The target is a RelE/ParE family toxin from a type II toxin-antitoxin system of Gammaproteobacteria. The binding site combines a largely hydrophobic helical face with the edge of a neighbouring beta sheet.

Target sequence: MLTFGLEQADAYAAGMLERFTRIAEQPRLYQGIDHIRPGMRRSVYGAHAIYYREDGDGVLIVRILRGRDVSVALREGGET

Starting minibinder: EIIFSEKQKKIIKERIDRKAKRRKKRYKGKEFKKPEELPFKFTKSKDGRVFLKFKPGSRKPPIKIELTNEELDFIIDLLVRVFIRELLQ

A model of the two together, with the target as the first chain:
Amino acid sequence: MLTFGLEQADAYAAGMLERFTRIAEQPRLYQGIDHIRPGMRRSVYGAHAIYYREDGDGVLIVRILRGRDVSVALREGGET
Amino acid sequence: EIIFSEKQKKIIKERIDRKAKRRKKRYKGKEFKKPEELPFKFTKSKDGRVFLKFKPGSRKPPIKIELTNEELDFIIDLLVRVFIRELLQ
Repeated sequence: MLTFGLEQADAYAAGMLERFTRIAEQPRLYQGIDHIRPGMRRSVYGAHAIYYREDGDGVLIVRILRGRDVSVALREGGET
Repeated sequence: EIIFSEKQKKIIKERIDRKAKRRKKRYKGKEFKKPEELPFKFTKSKDGRVFLKFKPGSRKPPIKIELTNEELDFIIDLLVRVFIRELLQ
């Protein structure tokens, strides 16, 4: 039984939520990707890339993508 | 406002409850909170996009997450892992 794996997953999840909070508090801290999606930014946390934009007094997280597929997935979903 | 169909709400609730039950052994004697008492809610825009909204604290900016099929399981798992105490009374 892999109890240590459960603790690592819990820590990763808590860190992800803390990253969301950081993004909301400082939305311009992370890299802008205007050349892919105007107004969008990317924050990398662990194995995930968090794509978001400012929304009112907070943020809208648009996608949370794992690994190296992020640019391809966004282009394919970016058709107007 | 309420944006999910009754079917969708039931499915999401069942997935949350299932994941929370797997962890219940570690929180002996605690009861699950009702979904409306949780610090997050689901909403749907007029164009049909579904969002999870939560405010991480009283002074912190709100966070919305657009939900797609790919993110749904990940977000449910994250909510259960982080909010286990909020899910149990």

The binder's third strand pairs with the sheet edge through backbone hydrogen bonds to target V59 and I61, placing binder I63 and I65 against target F20. Its second helix lays F74, L78 and V82 across a patch that includes target A13, M16 and L17. Salt bridges to target D10, D55 and R63 surround this core.

All structures and binding outcomes here are computed by a model, not measured. Each mutant is made from and compared with the reference, the best design so far. Residues belong to the binder unless marked as the target's.

The first mutant, P to K at position 62 with K to R at position 64, scores far below the starting design. In the reference, both positions hydrogen-bond to the target's edge strand through their backbones, and K64 pairs with target D55. The mutant cannot be placed reliably, so its contacts are unknown. Proline's rigidity may help line up the strand.

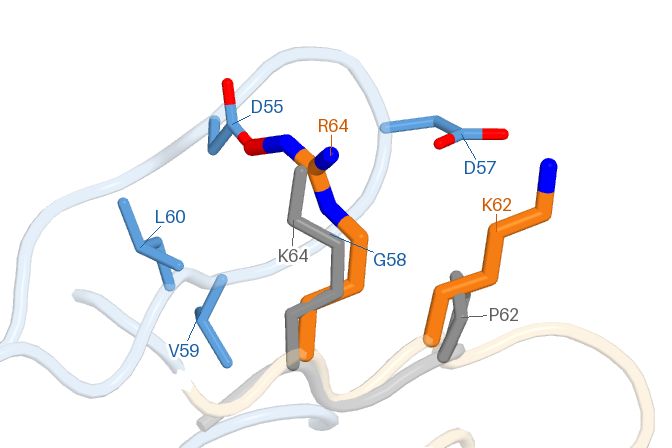
Replacements at positions 62 (P to K) and 64 (K to R) near target D55, D57 and V59, with old side chains gray, new ones orange and target residues blue. Each close-up shows one of several predicted models, with close polar atoms joined by dashes; the text follows the consensus of the predictions, so the two can differ.

With I to W at position 65 and F to W at position 83, predicted affinity decreases sharply. I65 sits against target F20 and I61, and F83, in the second helix, touches target L17. No dependable binding mode emerges, and tryptophan may be too bulky at one or both sites.

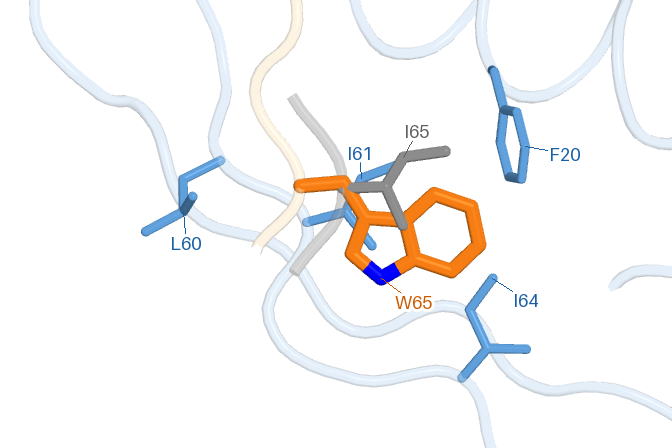
I to W at position 65, with target F20, L60, I61 and I64.

Replacing E with N at position 66 and F with H at position 74 makes the modelled interaction much weaker. The binder's placement becomes uncertain. E66 holds target I61 through its backbone, as asparagine could in principle, whereas F74 covers target M16, H48 and I64. The smaller, more polar histidine ring therefore seems the likelier cause.

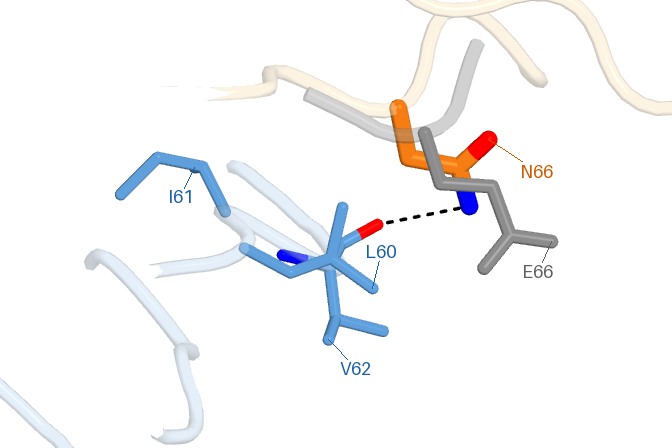
E to N at position 66, beside target L60, I61 and V62.

Together, F to G at position 51, L to I at position 78 and R to E at position 81 are predicted to weaken binding greatly. The complex is poorly defined, and each replacement is suspect. Glycine removes the ring resting on target L60, isoleucine reshapes the side chain facing target A13, M16 and F20, and glutamate reverses the charge paired with target D10.

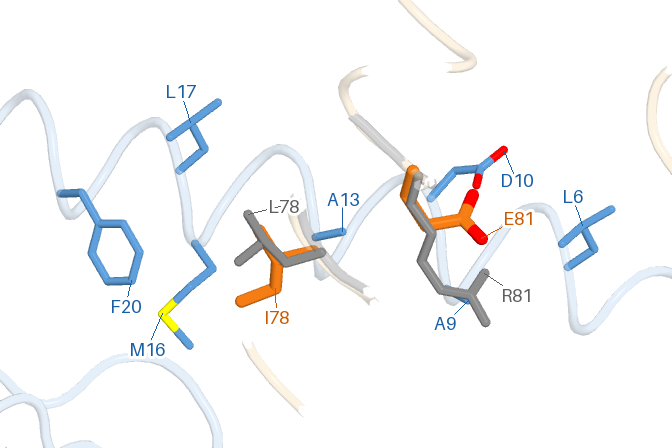
R to E at position 81 and L to I at position 78, facing target D10, A13, M16 and F20.

After P to R at position 56 and I to E at position 63, the modelled interface deteriorates severely. Loop residue P56 rests on target T21, while I63 nestles among target F20, A24, V59 and I61. Burying a carboxylate there should be costly, although no trustworthy structure is available to confirm this.

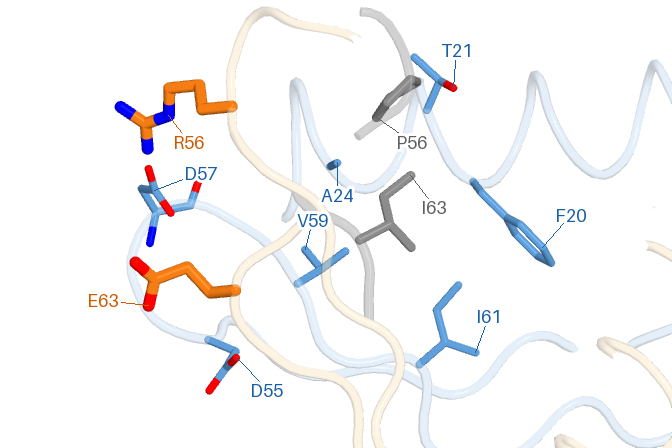
I to E at position 63 and P to R at position 56, overlaid on the reference pose near target F20, T21 and A24.

A mutant with R to E at position 23, R to Y at position 26 and I to L at position 63 scores far below the reference. Its position on the target is unresolved. In the first helix, R23 pairs with target D10 and R26 only grazes target L6. Charge reversal at position 23 could account for the loss, so leucine's fit at position 63 remains an open question.

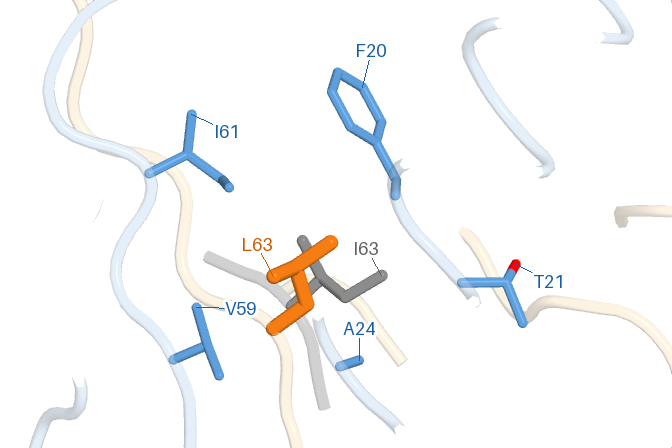
I to L at position 63, among target F20, A24, V59 and I61.

Combining R to K at position 26, I to W at position 63 and E to G at position 66 lowers predicted affinity steeply. Again the new contacts cannot be assigned. Tryptophan may overfill the pocket beside target F20, and glycine may loosen the strand that pairs with target I61.

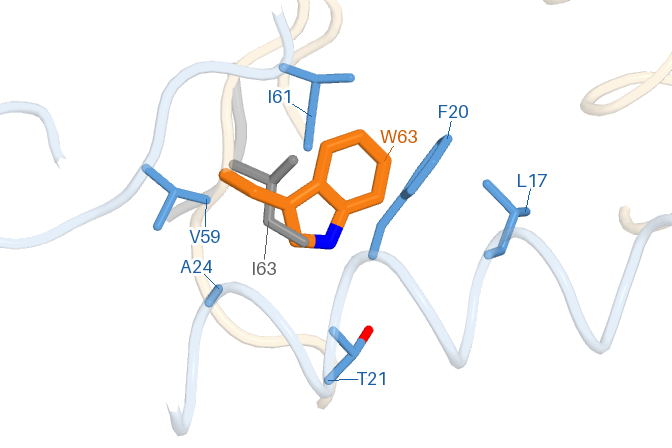
I to W at position 63, with target L17, F20, A24 and I61.

With P to N at position 61 and I to N at position 63, the modelled interaction gets far weaker. P61 lies against target A24 and E25, next to the pocket holding I63. The mutant finds no convincing fit, plausibly because polar amides substitute poorly for these nonpolar surfaces.

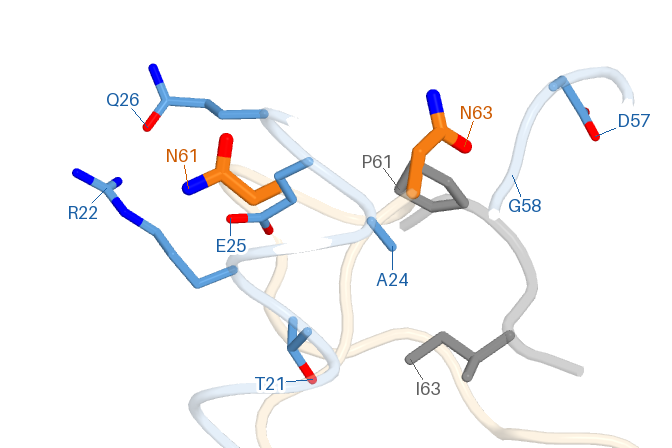
I to N at position 63 and P to N at position 61, overlaid on the reference pose near target A24, E25 and D57.

K to T at position 60 and L to F at position 78 are predicted to strengthen binding, and both carry forward. F78 keeps leucine's contacts with target A13, M16 and F20 and also reaches target L17, which gains contact with binder P56 and loses it with binder F83. Where K60 leaned on target T21, T60 only brushes the helix. Fuller coverage of the hydrophobic face by the aromatic ring is a reasonable explanation, though its effect is not isolated.

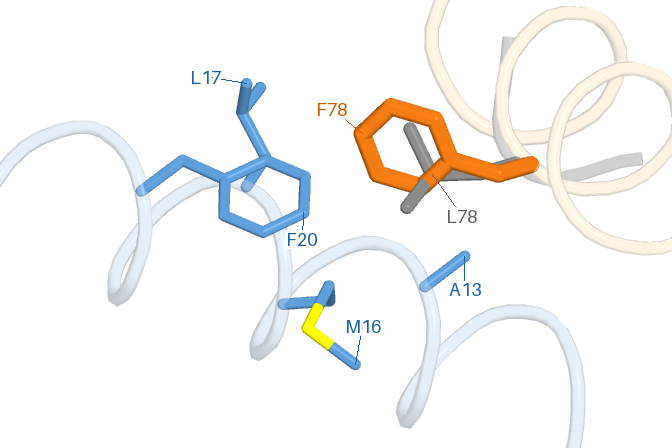
L to F at position 78, against target A13, M16, L17 and F20.

With Q to E at position 8, P to K at position 61 and T to Y at position 68, the modelled interface improves, giving a new reference. Position 61 leaves target A24 and E25 to hydrogen-bond with the backbone of target D57, an acidic neighbour that should suit lysine. In a loop, Y68 lies against target R63, which threonine hardly reached. Position 8 stays off the interface.

Nearby, F54 and P56 gain contact with target F20, and P56 forms a backbone hydrogen bond to target T21 while leaving target L17. P62 lets go of target D57 and G58. The benefit may be spread across this rearrangement.

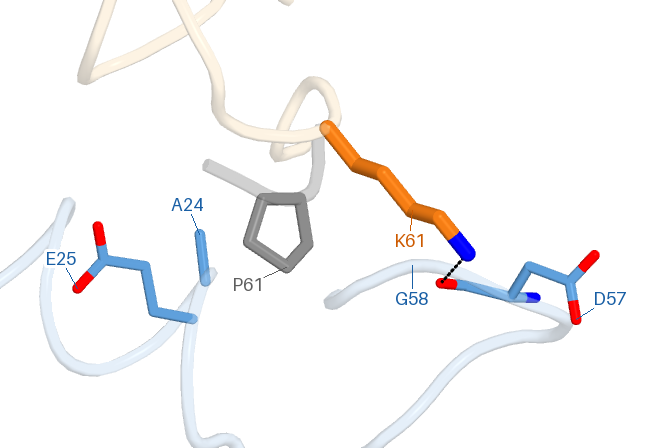
P to K at position 61, with target A24, E25, D57 and G58.

P to F at position 35 with K to R at position 64 increases predicted affinity, and this mutant becomes the reference. K64 had retained only its backbone bonds to target V59 and I61. R64 keeps these and restores the salt bridge to target D55 and the contact with target L60, perhaps through its longer reach. Loop position 35 makes no lasting target contact but could act indirectly. Since arginine is tolerated here, the first mutant's loss more likely came from position 62.

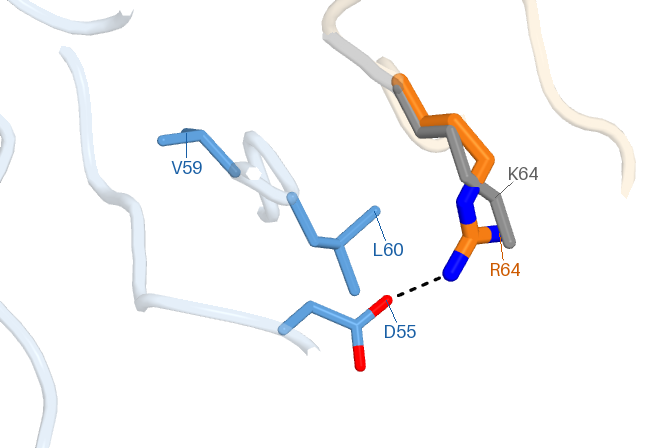
K to R at position 64, beside target D55, V59 and L60.

Y to K at position 27 with I to A at position 76 scores far below the reference. Neither the loop site nor the helix site engages the target, before or after, so contacts do not explain the drop. The original side chains may support the binder's own fold.

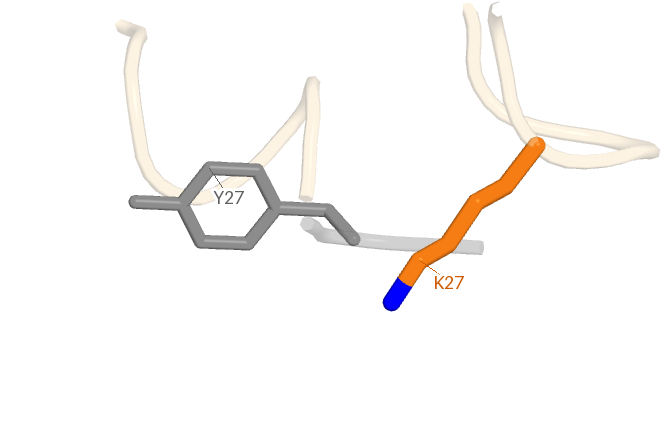
Y to K at position 27, with the old binder overlaid on the new pose and no target residue close enough to draw.

R to A at position 15, D to M at position 17 and N to K at position 69 make the modelled interaction much weaker. None of these helical positions has a persistent target contact in either design, and E71 even gains one with target I64. The interface offers no clear cause.

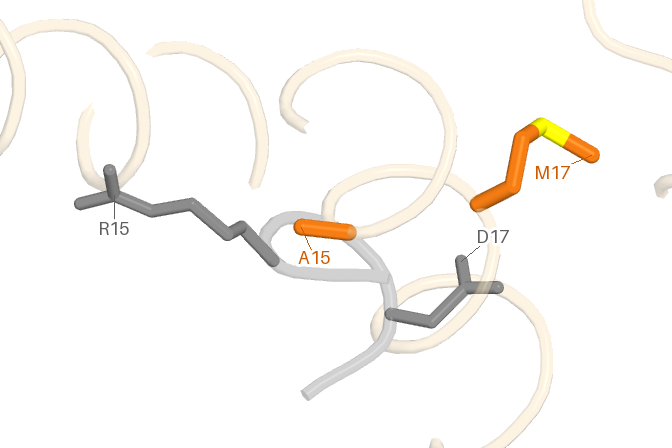
R to A at position 15 and D to M at position 17, with no target residue in drawing range.

For K to R at position 21 with P to R at position 62, predicted affinity decreases. Position 21, in the first helix, remains out of contact. P62 no longer holds the target steadily in the reference, and R62 merely skims target G58 and V59, so any cost there may lie in loop shape.

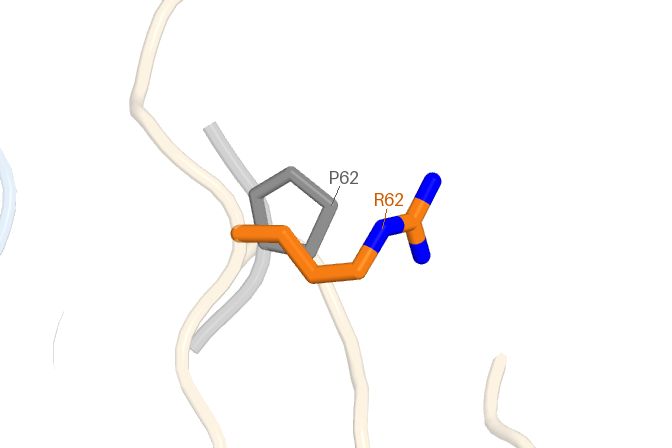
P to R at position 62, with no target residue near enough to show.

Pairing Y to K at position 27 with P to R at position 62 is predicted to weaken binding greatly. R62 gains a backbone hydrogen bond to target V59, while position 27 still has no steady partner on the target. Both mutants carrying K27 suffer large losses, suggesting a structural role for the tyrosine.

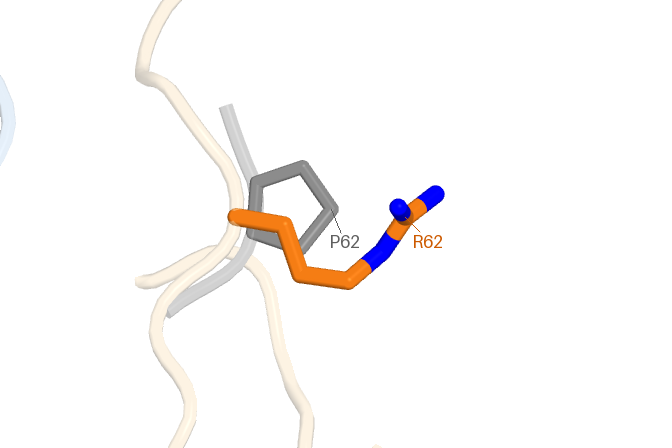
P to R at position 62 in this mutant, with no target residue close enough to appear.

With P to I at position 56 and E to R at position 70, the modelled interface deteriorates. I56 touches target L17 and T21 but lacks proline's backbone bond to the latter, and both it and F54 lose target F20. R70, in the second helix, brings positive charge near target R63. Either effect could outweigh the contacts that P62 and I63 regain around target D57 and V59.

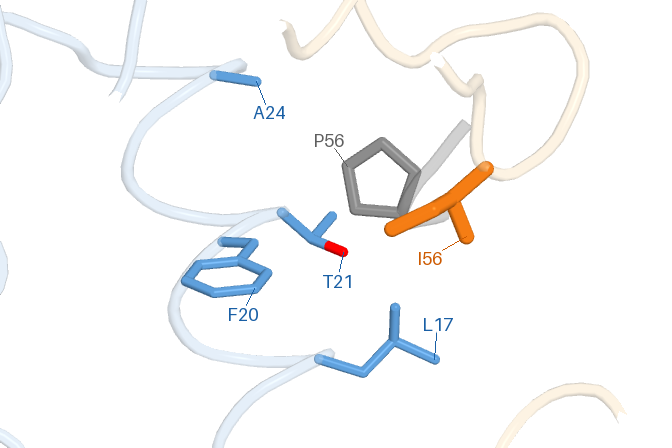
P to I at position 56, with target L17, F20, T21 and A24.

R to E at position 64 with E to R at position 70 leaves predicted affinity essentially unchanged, and the reference stands. E64 puts a like charge near target D55 but keeps the backbone bonds and the contact with target L60. R70 now forms a salt bridge with target D69. That bridge may compensate, or the charge at position 64 may matter less than its strand pairing.

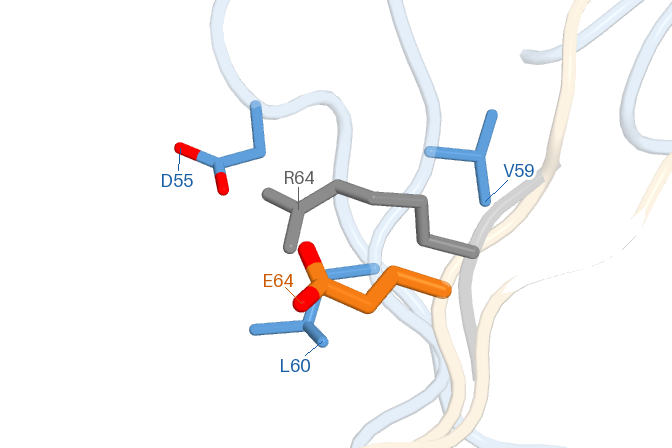
R to E at position 64, beside target D55, V59 and L60.

The best design carries E8, F35, T60, K61, R64, Y68 and F78, and it scores far above the start with a confidently modelled interface.

Final sequence: EIIFSEKEKKIIKERIDRKAKRRKKRYKGKEFKKFEELPFKFTKSKDGRVFLKFKPGSRTKPIRIELYNEELDFIIDFLVRVFIRELLQ

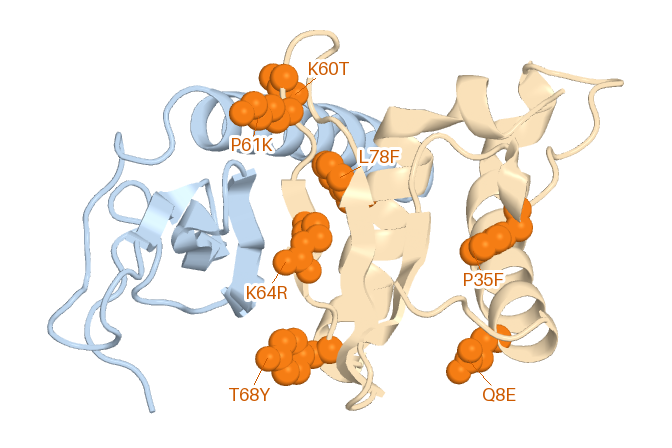
The final complex, with the target pale blue, the binder pale orange and side chains that differ from the start as orange spheres.

The predictions favor a binder that extends the target's sheet and covers its hydrophobic helix. Positions 64 and 66 supply backbone bonds to target V59 and I61, while I63, I65, F54 and P56 gather around target F20. Aromatic F74 and F78, together with V82, cover target A13, M16 and L17, and F51 rests on target L60. At the rim, the favored design sets R23 and R81 against target D10, K61 against target D57, R64 against target D55, and Y68 and E71 against target R63, although the charge at position 64 appears negotiable.

Because every mutant combines replacements, the rules for single positions are inferences. The predictions favor keeping polar or oversized side chains out of the hydrophobic core and acidic ones away from target D10. They also favor retaining P56, P62 and Y27, even though the last two make no steady contact with the target in the final design.